Mutating a nanobody against threonylcarbamoyl-AMP synthase from Thiotrichales

Target sequence: MTRWRLACALKHLNSGGVIAYPTEAVYGLGCDPEDDEALERIYALKSRGSEQGVILIAATMRQLDPVLGSVSADTLAQIEATWPGPVTWIVPVAADVFPGAQALDQTLAVRASAHPVAAELCRRFGRPLVSTSANRRGRTPARTAREVSLMLGPSSVDYVLNAPTGGNAGPSEIRDARTGEVLRDVSGHPRGTPDDSTRGVL

Starting nanobody: QVQLQESGGGLVQAGGSLRLSCAASGNISSIYVTGWYRQAPGKEREFVAGIGSGTAVYADSVKGRFTISRDNAKNTVYLQMNSLKPEDTAVYYCAALDILWFDIYWGQGTQVTVSS

Co-folded model of the target and the binder:
């Protein structure tokens, strides 16, 4: 019945809805990245502050062409070598490229996901999806459709796409497209901090 | 969890300069991007400048007049504001984005008033 669940999720996305769907490690909240009202609903669901950064996920690098247009050939090769896969890239963009999803420094966090359900959603939707962890601020993100419903409430999102996550233990790696620097490794530690930051009782 | 404290605001004559500071404290190891927004009375908050991995971005209205910089040893971001105009009058807010949860943290703001 995954085909029917996908069709239902797509119906809601195409109507300006907010959905929950599985990704590599956790459930994400998603919407059309060009629908400002849907984005505001996601920010409200995660509450404490009206703004939170998001990731744009896609099925293919081609779906992210508007984001990648000014990236150097060397950087594109580095990006391509990591995708589809659990590596998110921070990419500088023009102000008019998905403006509702941009960070404070006019960048977008983007990933071509290898998760079969997330990728098929993006493929059938025809463009990238917003992705941010399915949790209220300060709470552990949901890893099952049941956990989404229990944590956020049964009417908080328009649809919960019930399928398994990818089983990854932690979040995606994050790299900066401008420098190649790893900003968050697969263990969830920021790069650029001392290797022994856990030694210091700071 | 992260606290941002702005300072350096005040009253200045048109053509003058001010330097704003944003000191970060708390669980700051994951802060990736820090920036400045401003809000004039009766207007929406607008982006001024941001700095991520050493690269600065500026709103068109302040390019060439304002410079954002970071002192990592002090966990402080600065906004040097030169050639100030009355239209720069606003409350200036520091904001920071963490890389772990993509949360945005805001300071309480500092008033800048530019008299003609």
């Amino acid at each position: 019945m995954t085909r029917w669940r996908l069709a239902c999720a797509l119906k809601h996305l195409n109507s300006g809805g907010v959905i929950a769907y599985p990704t590599e490690a956790v459930y994400g909240l998603g919407c059309d990245p060009e629908d400002d009202e849907a984005l505001e609903r996601i920010y409200a669901l995660k509450s404490r502050g009206s703004e939170q950064g998001v990731i744009l996920i896609a099925a293919t690098m081609r779906q992210l062409d508007p984001v990648l247009g000014s990236v150097s050939a060397d950087t594109l090769a580095q990006i391509e070598a990591t995708w589809p896969g659990p590596v998110t890239w921070i990419v500088p963009v023009a102000a008019d490229v998905f403006p509702g999803a941009q960070a404070l420094d006019q960048t977008l966090a983007v990933r071509a996901s290898a998760h079969p359900v997330a990728a098929e959603l993006c493929r059938r939707f025809g463009r990238p999806l917003v992705s941010t962890s399915a949790n209220r601020r300060g709470r552990t993100p949901a890893r099952t459709a049941r956990e989404v419903s229990l944590m956020l409430g049964p009417s908080s999102v328009d649809y919960v796409l019930n399928a398994p996550t990818g089983g990854n233990a932690g979040p995606s790696e994050i790299r900066d497209a401008r420098t190649g620097e790893v900003l968050r490794d697969v263990s969830g530690h920021p790069r650029g901090t001392p290797d022994d930051s856990t030694r210091g009782v700071l | 969890q992260v606290q941002l404290q702005e300072s350096g605001g005040g009253l200045v004559q048109a053509g003058g300069s001010l330097r704003l500071s944003c000191a970060a404290s708390g669980n700051i190891s994951s802060i990736y991007v820090t920036g400045w927004y401003r809000q004039a009375p009766g207007k929406e908050r607008e982006f001024v400048a941001g700095i991520g991995s050493g690269t600065a971005v500026y709103a068109d209205s302040v390019k060439g007049r304002f410079t954002i910089s970071r002192d990592n040893a002090k966990n402080t971001v600065y906004l040097q504001m030169n050639s100030l105009k009355p239209e720069d009058t606003a409350v200036y807010y520091c904001a920071a984005l963490d890389i772990l949860w993509f949360d945005i943290y805001w300071g309480q703001g500092t008033q800048v008033t530019v008299s003609s």

The site combined hydrophobic strand residues (Ile55, Ile90, Ala109, Ile174) with loops carrying Glu51, Gln52, Leu104, Asp105, Arg178, Leu183 and Arg184. Numbering runs sequentially along each chain, not by an antibody scheme. All structures and binding outcomes here were computed, not measured. Each candidate was made from the best design so far, the template, and compared with it.

The call for Val33Ala, Val57Ala and Trp101Gln was that predicted binding went up. The alanines, in CDR1 and CDR2, kept the valines' contacts along the target's Leu104 to Gln106, suggesting that small side chains sufficed there. In CDR3, Trp101 had touched the target's Pro141 and made a backbone hydrogen bond to its Gln52, whereas Gln101 only grazed the surface. The binder's Asp103 also lost a hydrogen bond to Gln52, so the contacts did not explain the gain. This became the template.

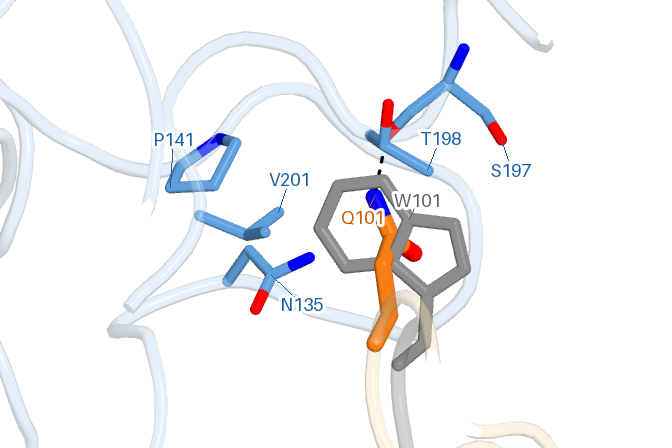
Trp101Gln near the target's Asn135, Pro141, Thr198 and Val201, with the old side chain gray, the new one orange and target residues blue. These views use one predicted model apiece and draw its polar contacts as dashes; the text counts only contacts that most of the models share.

Ala33Gly and Asp103Gln, placed in the template, shifted predicted binding very unfavorably. No reliable pose emerged. Ala33 had rested on the target's Leu104 and Asp105, and CDR3's Asp103 on its Arg137. Losing a methyl group and loosening the backbone at 33 may have hurt, but the mutations were not tested apart.

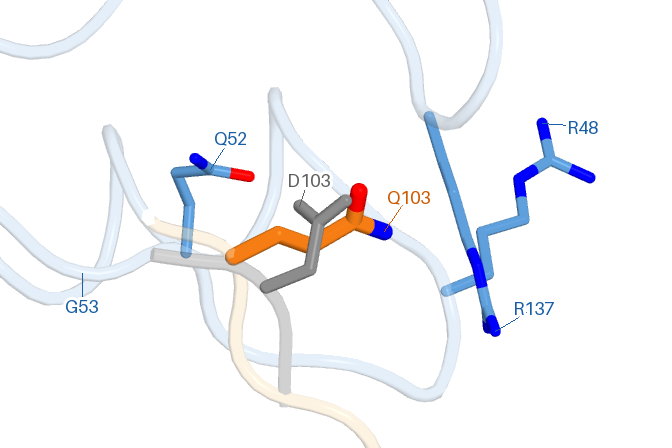
Asp103Gln with the target's Arg48, Gln52 and Arg137.

Ser30Ile and Phe102Tyr left predicted binding about flat. Neither residue at CDR1 position 30 held a steady contact. Phe102, in CDR3, had packed against the target's Gly53, Ile55, Ala109 and Ile174. Tyr102 instead met Arg48 and Val201 and made a backbone hydrogen bond to Gln52, perhaps because its hydroxyl suited the greasy patch poorly. The exchange brought no clear benefit, and the template stayed.

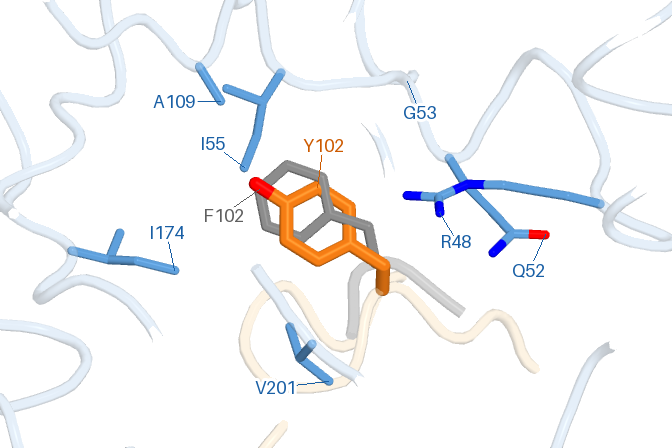
Phe102Tyr among the target's Arg48, Ile55, Ala109, Ile174 and Val201.

For Gly52Phe, Thr55Asp and Asp103Thr, the prediction was sharply down. The complex could not be modelled with confidence. In CDR2, Gly52 had skimmed the target's Asp105 and Thr55 had leaned on its Arg178. A ring replacing glycine could have crowded the interface, though the other two mutations could not be excluded.

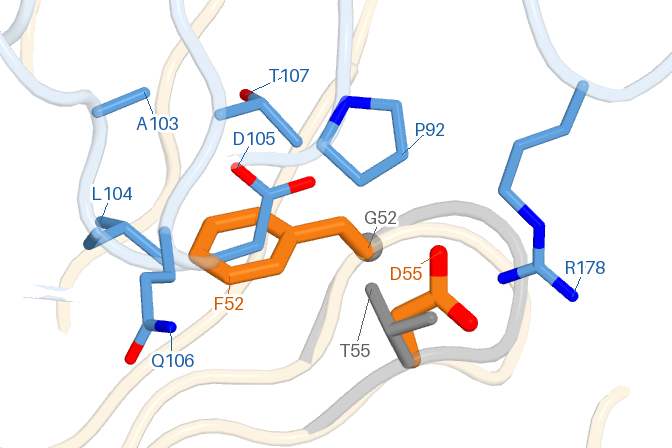
Gly52Phe and Thr55Asp laid onto the template's pose, near the target's Asp105 and Arg178.

Ser30Tyr, Thr34Ser and Gly50Pro moved modelled binding far in the unfavorable direction, leaving no dependable pose. The binder's Thr34 and Gly50 had both lain just within reach of the target's Leu104. Proline restricts the backbone and removes an amide hydrogen, so it may have distorted the start of CDR2.

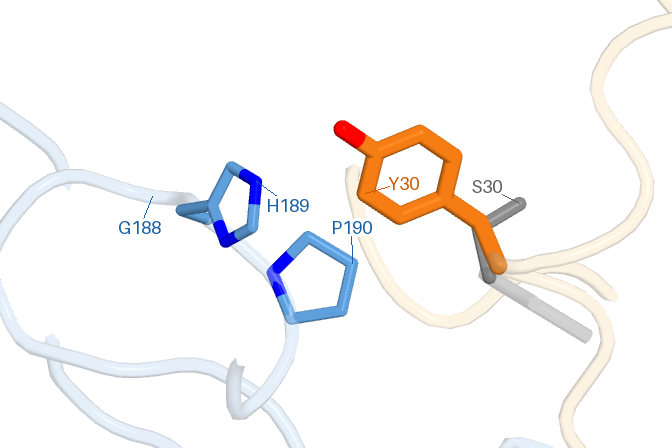
Ser30Tyr beside the target's Gly188, His189 and Pro190.

Ser29Val and Ala57Gln brought predicted binding down. Val29, in CDR1, merely brushed the target's Arg191. Gln57 hydrogen-bonded to the backbone of the target's Leu104 and kept Gln106, but gave up alanine's packing on Asp105, while the binder's Asp103 left Arg137. The new hydrogen bond apparently did not make up for the rest.

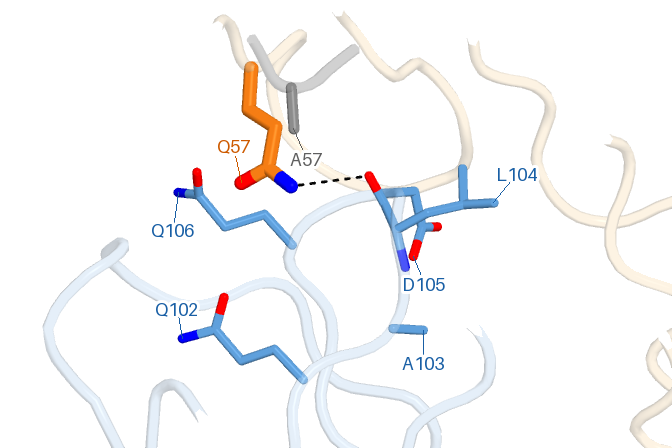
Ala57Gln against the target's Leu104, Asp105 and Gln106.

The call for Ser30Gly and Gly35Lys was a steep predicted drop, without a trustworthy pose. Ser30 had no stable contact to lose, but Gly35, at the end of CDR1, lay at the edge of the target's Leu104. A long, charged lysine would plausibly have obstructed that leucine.

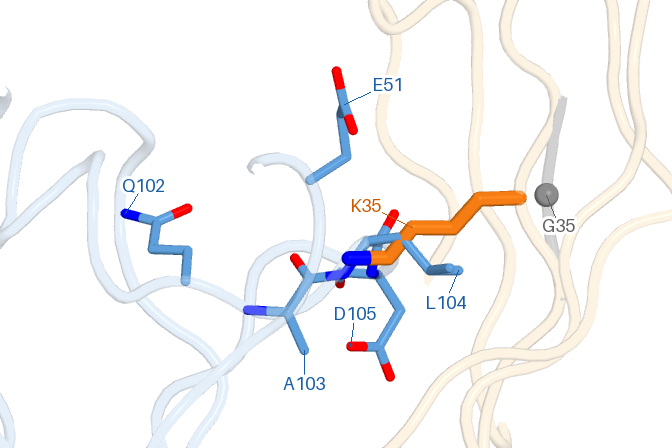
Gly35Lys laid onto the template's pose, near the target's Glu51, Leu104 and Asp105.

Gly50Leu and Ser53Gly, introduced into the template, greatly weakened predicted binding. The model found no convincing arrangement. Leucine added bulk beside the target's Leu104 and Asp105, while glycine removed the CDR2 hydroxyl that had hydrogen-bonded to its Asp176. Either could have been responsible.

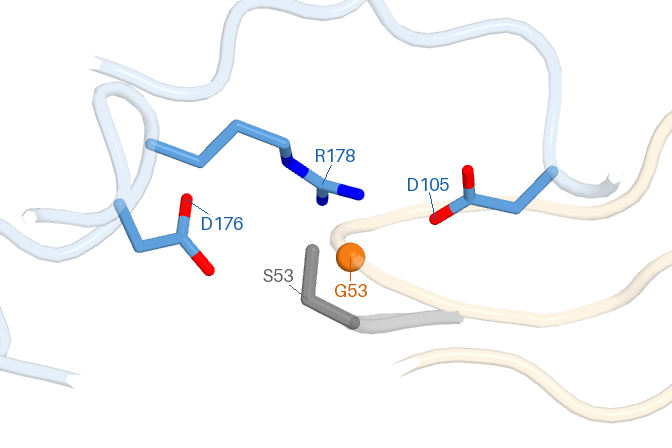
Ser53Gly laid onto the template's pose, with the target's Asp105, Asp176 and Arg178.

Ser29Gly and Gly50Val put expected binding far below the template's, and the pose was uncertain. Since Ser29 had no steady partner, a branched valine crowding the target's Leu104 and Asp105 seemed the likelier cause.

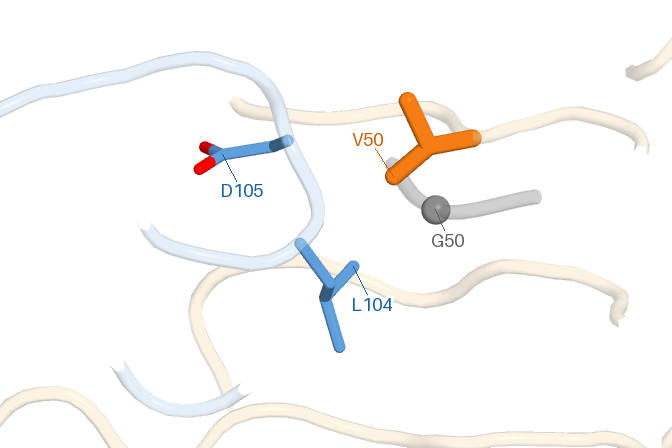
Gly50Val next to the target's Leu104 and Asp105.

For Ser30Lys and Thr55Asp, the predicted direction was up. Lys30 made no lasting contact, and Asp55 touched the target's Arg178 more lightly than threonine had, despite their opposite charges. The pose shifted, however. The binder's Tyr32 gained a hydrogen bond to Asp176, Leu100 reached Leu183, and Ile99 traded Ile174 and Leu183 for Ile90. The gain may have come from this reseating. Both mutations were carried forward, which suggested that Thr55Asp alone had not caused the earlier collapse.

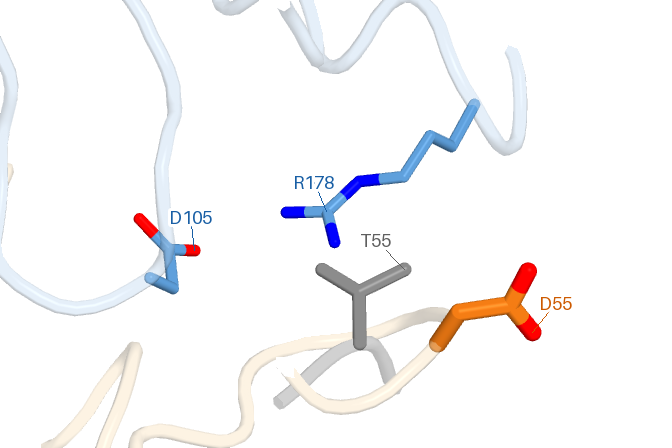
Thr55Asp with the target's Asp105 and Arg178.

Tyr32Arg and Gly52Val, added to the new template, shifted predicted binding strongly downward. No pose was credible. Tyr32, in CDR1, had packed on the target's Ile90 and Leu183 and bonded to its Asp176. Arginine put a charge against those hydrophobic residues, and valine again added bulk at the binder's position 52.

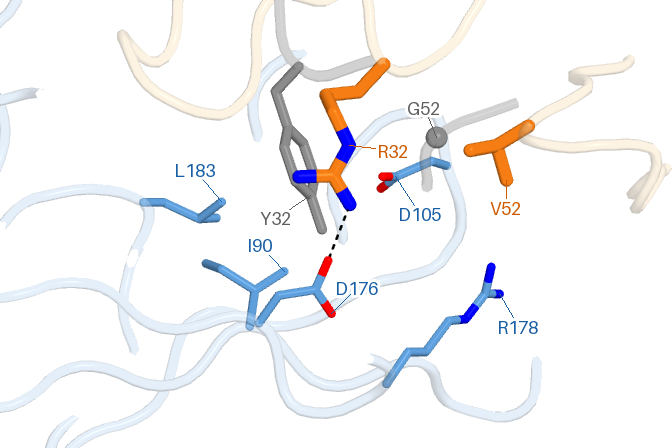
Tyr32Arg and Gly52Val near the target's Ile90, Asp105, Asp176 and Leu183.

Tyr32His and Leu100Glu raised predicted binding. The smaller His32 ring kept only the target's Leu183. In CDR3, Glu100 gave up leucine's contacts with Leu183 and Pro190 but retained the packing and backbone hydrogen bond with Arg184, while the binder's Ile99 regained Leu183. A negative charge beside Arg184 may have helped, although no salt bridge was seen. The pair joined the template.

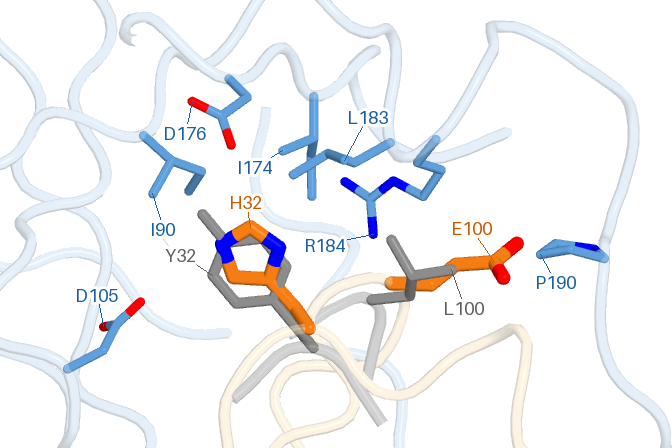
Tyr32His and Leu100Glu with the target's Ile90, Asp176, Leu183 and Arg184.

The call for Gly50Ala and Ser53Glu was that computed binding fell a long way, with no well-defined pose. Ser53 had hydrogen-bonded to the target's Asp176 and, through backbone, to Asp105 and Arg178. Glutamate would probably have been repelled by the two aspartates. Even a methyl group at 50 might also have been too much, since every candidate replacing that glycine fared badly.

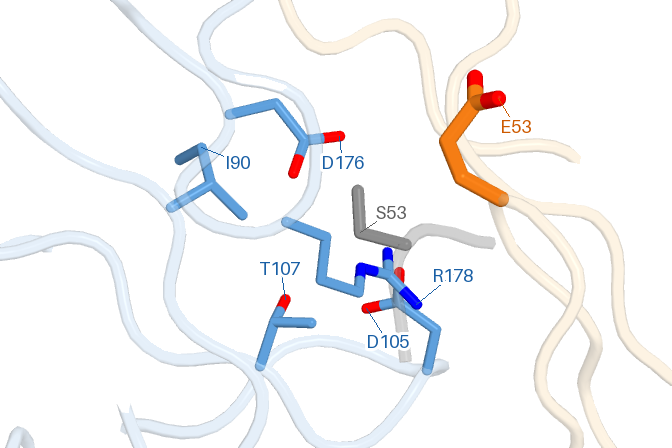
Ser53Glu among the target's Asp105, Asp176 and Arg178.

Gly52Lys and Leu97Thr shifted modelled binding heavily for the worse, and the docking was unreliable. Leu97, in CDR3, had packed on the target's Gln52, and threonine offered less surface. Lysine might have paired with the target's Asp105, but its result matched those with phenylalanine and valine, hinting that the binder's position 52 lacked room or needed glycine's flexibility.

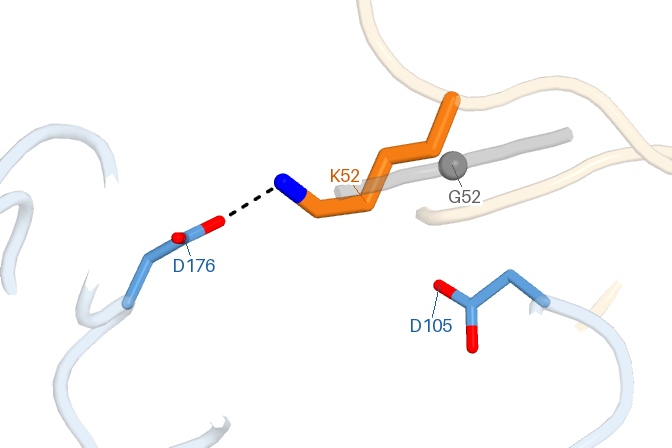
Gly52Lys beside the target's Asp105 and Asp176.

Asp103Ile and Ile104Val lifted predicted binding above the template's. These CDR3 residues kept their partners, with Ile103 grazing the target's Gln52 and Val104 packing on Glu51 and Gln52. Elsewhere, the binder's Leu97 regained the target's Leu104 and Phe102 added Gln52. Removing an acid near Glu51 may have helped the loop settle, though the candidates with glutamine or threonine at 103 had done poorly alongside other mutations. Both changes were kept.

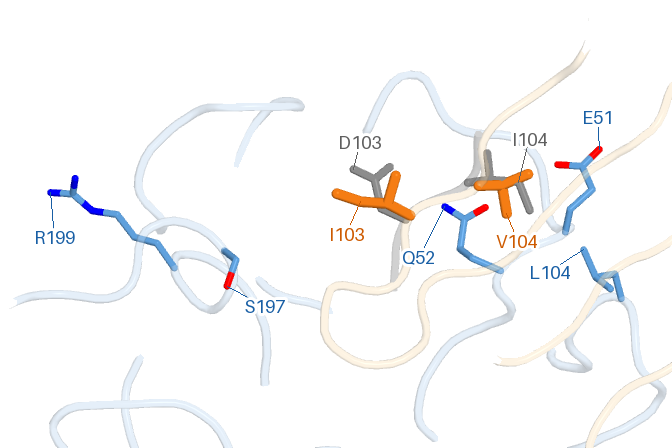
Asp103Ile and Ile104Val near the target's Glu51 and Gln52.

That candidate was the best overall, with a confidently modelled interface and far better predicted binding than the start. It carried Ser30Lys, Tyr32His, Val33Ala, Thr55Asp, Val57Ala, Leu100Glu, Trp101Gln, Asp103Ile and Ile104Val.

Final sequence: QVQLQESGGGLVQAGGSLRLSCAASGNISKIHATGWYRQAPGKEREFVAGIGSGDAAYADSVKGRFTISRDNAKNTVYLQMNSLKPEDTAVYYCAALDIEQFIVYWGQGTQVTVSS

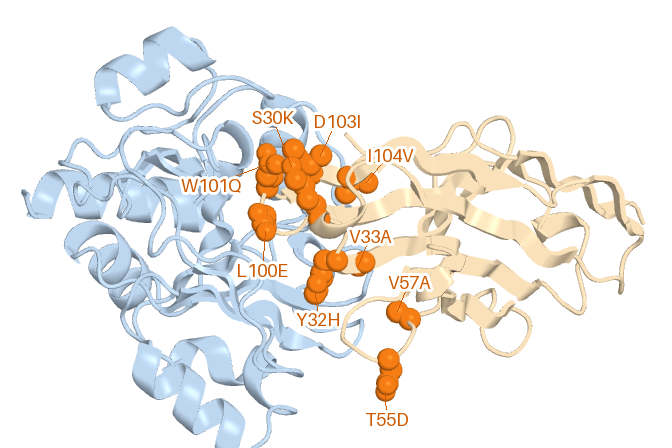
The final complex, with the target pale blue, the binder pale orange and side chains that differ from the start as orange spheres.

For this target, the predictions favored hydrophobic side chains at the core of the interface: the binder's Phe102 against Ile55, Ala109 and Ile174, its Ile99 against Ile90 and Leu183, and its Tyr37, Phe47 and Leu97 around Leu104. The polar anchors were the binder's Ser53 on Asp176, Glu100 on Arg184 and framework Arg45 in a salt bridge with Glu51. A compact ring at binder position 32, alanines at 33 and 57, and aliphatic residues at 103 and 104 completed the favored set, although each arrived with other mutations. Above all, the predictions favored staying small opposite the target's Leu104 and Asp105, and avoiding replacements for the binder's Gly35, Gly50, Gly52 and Ser53.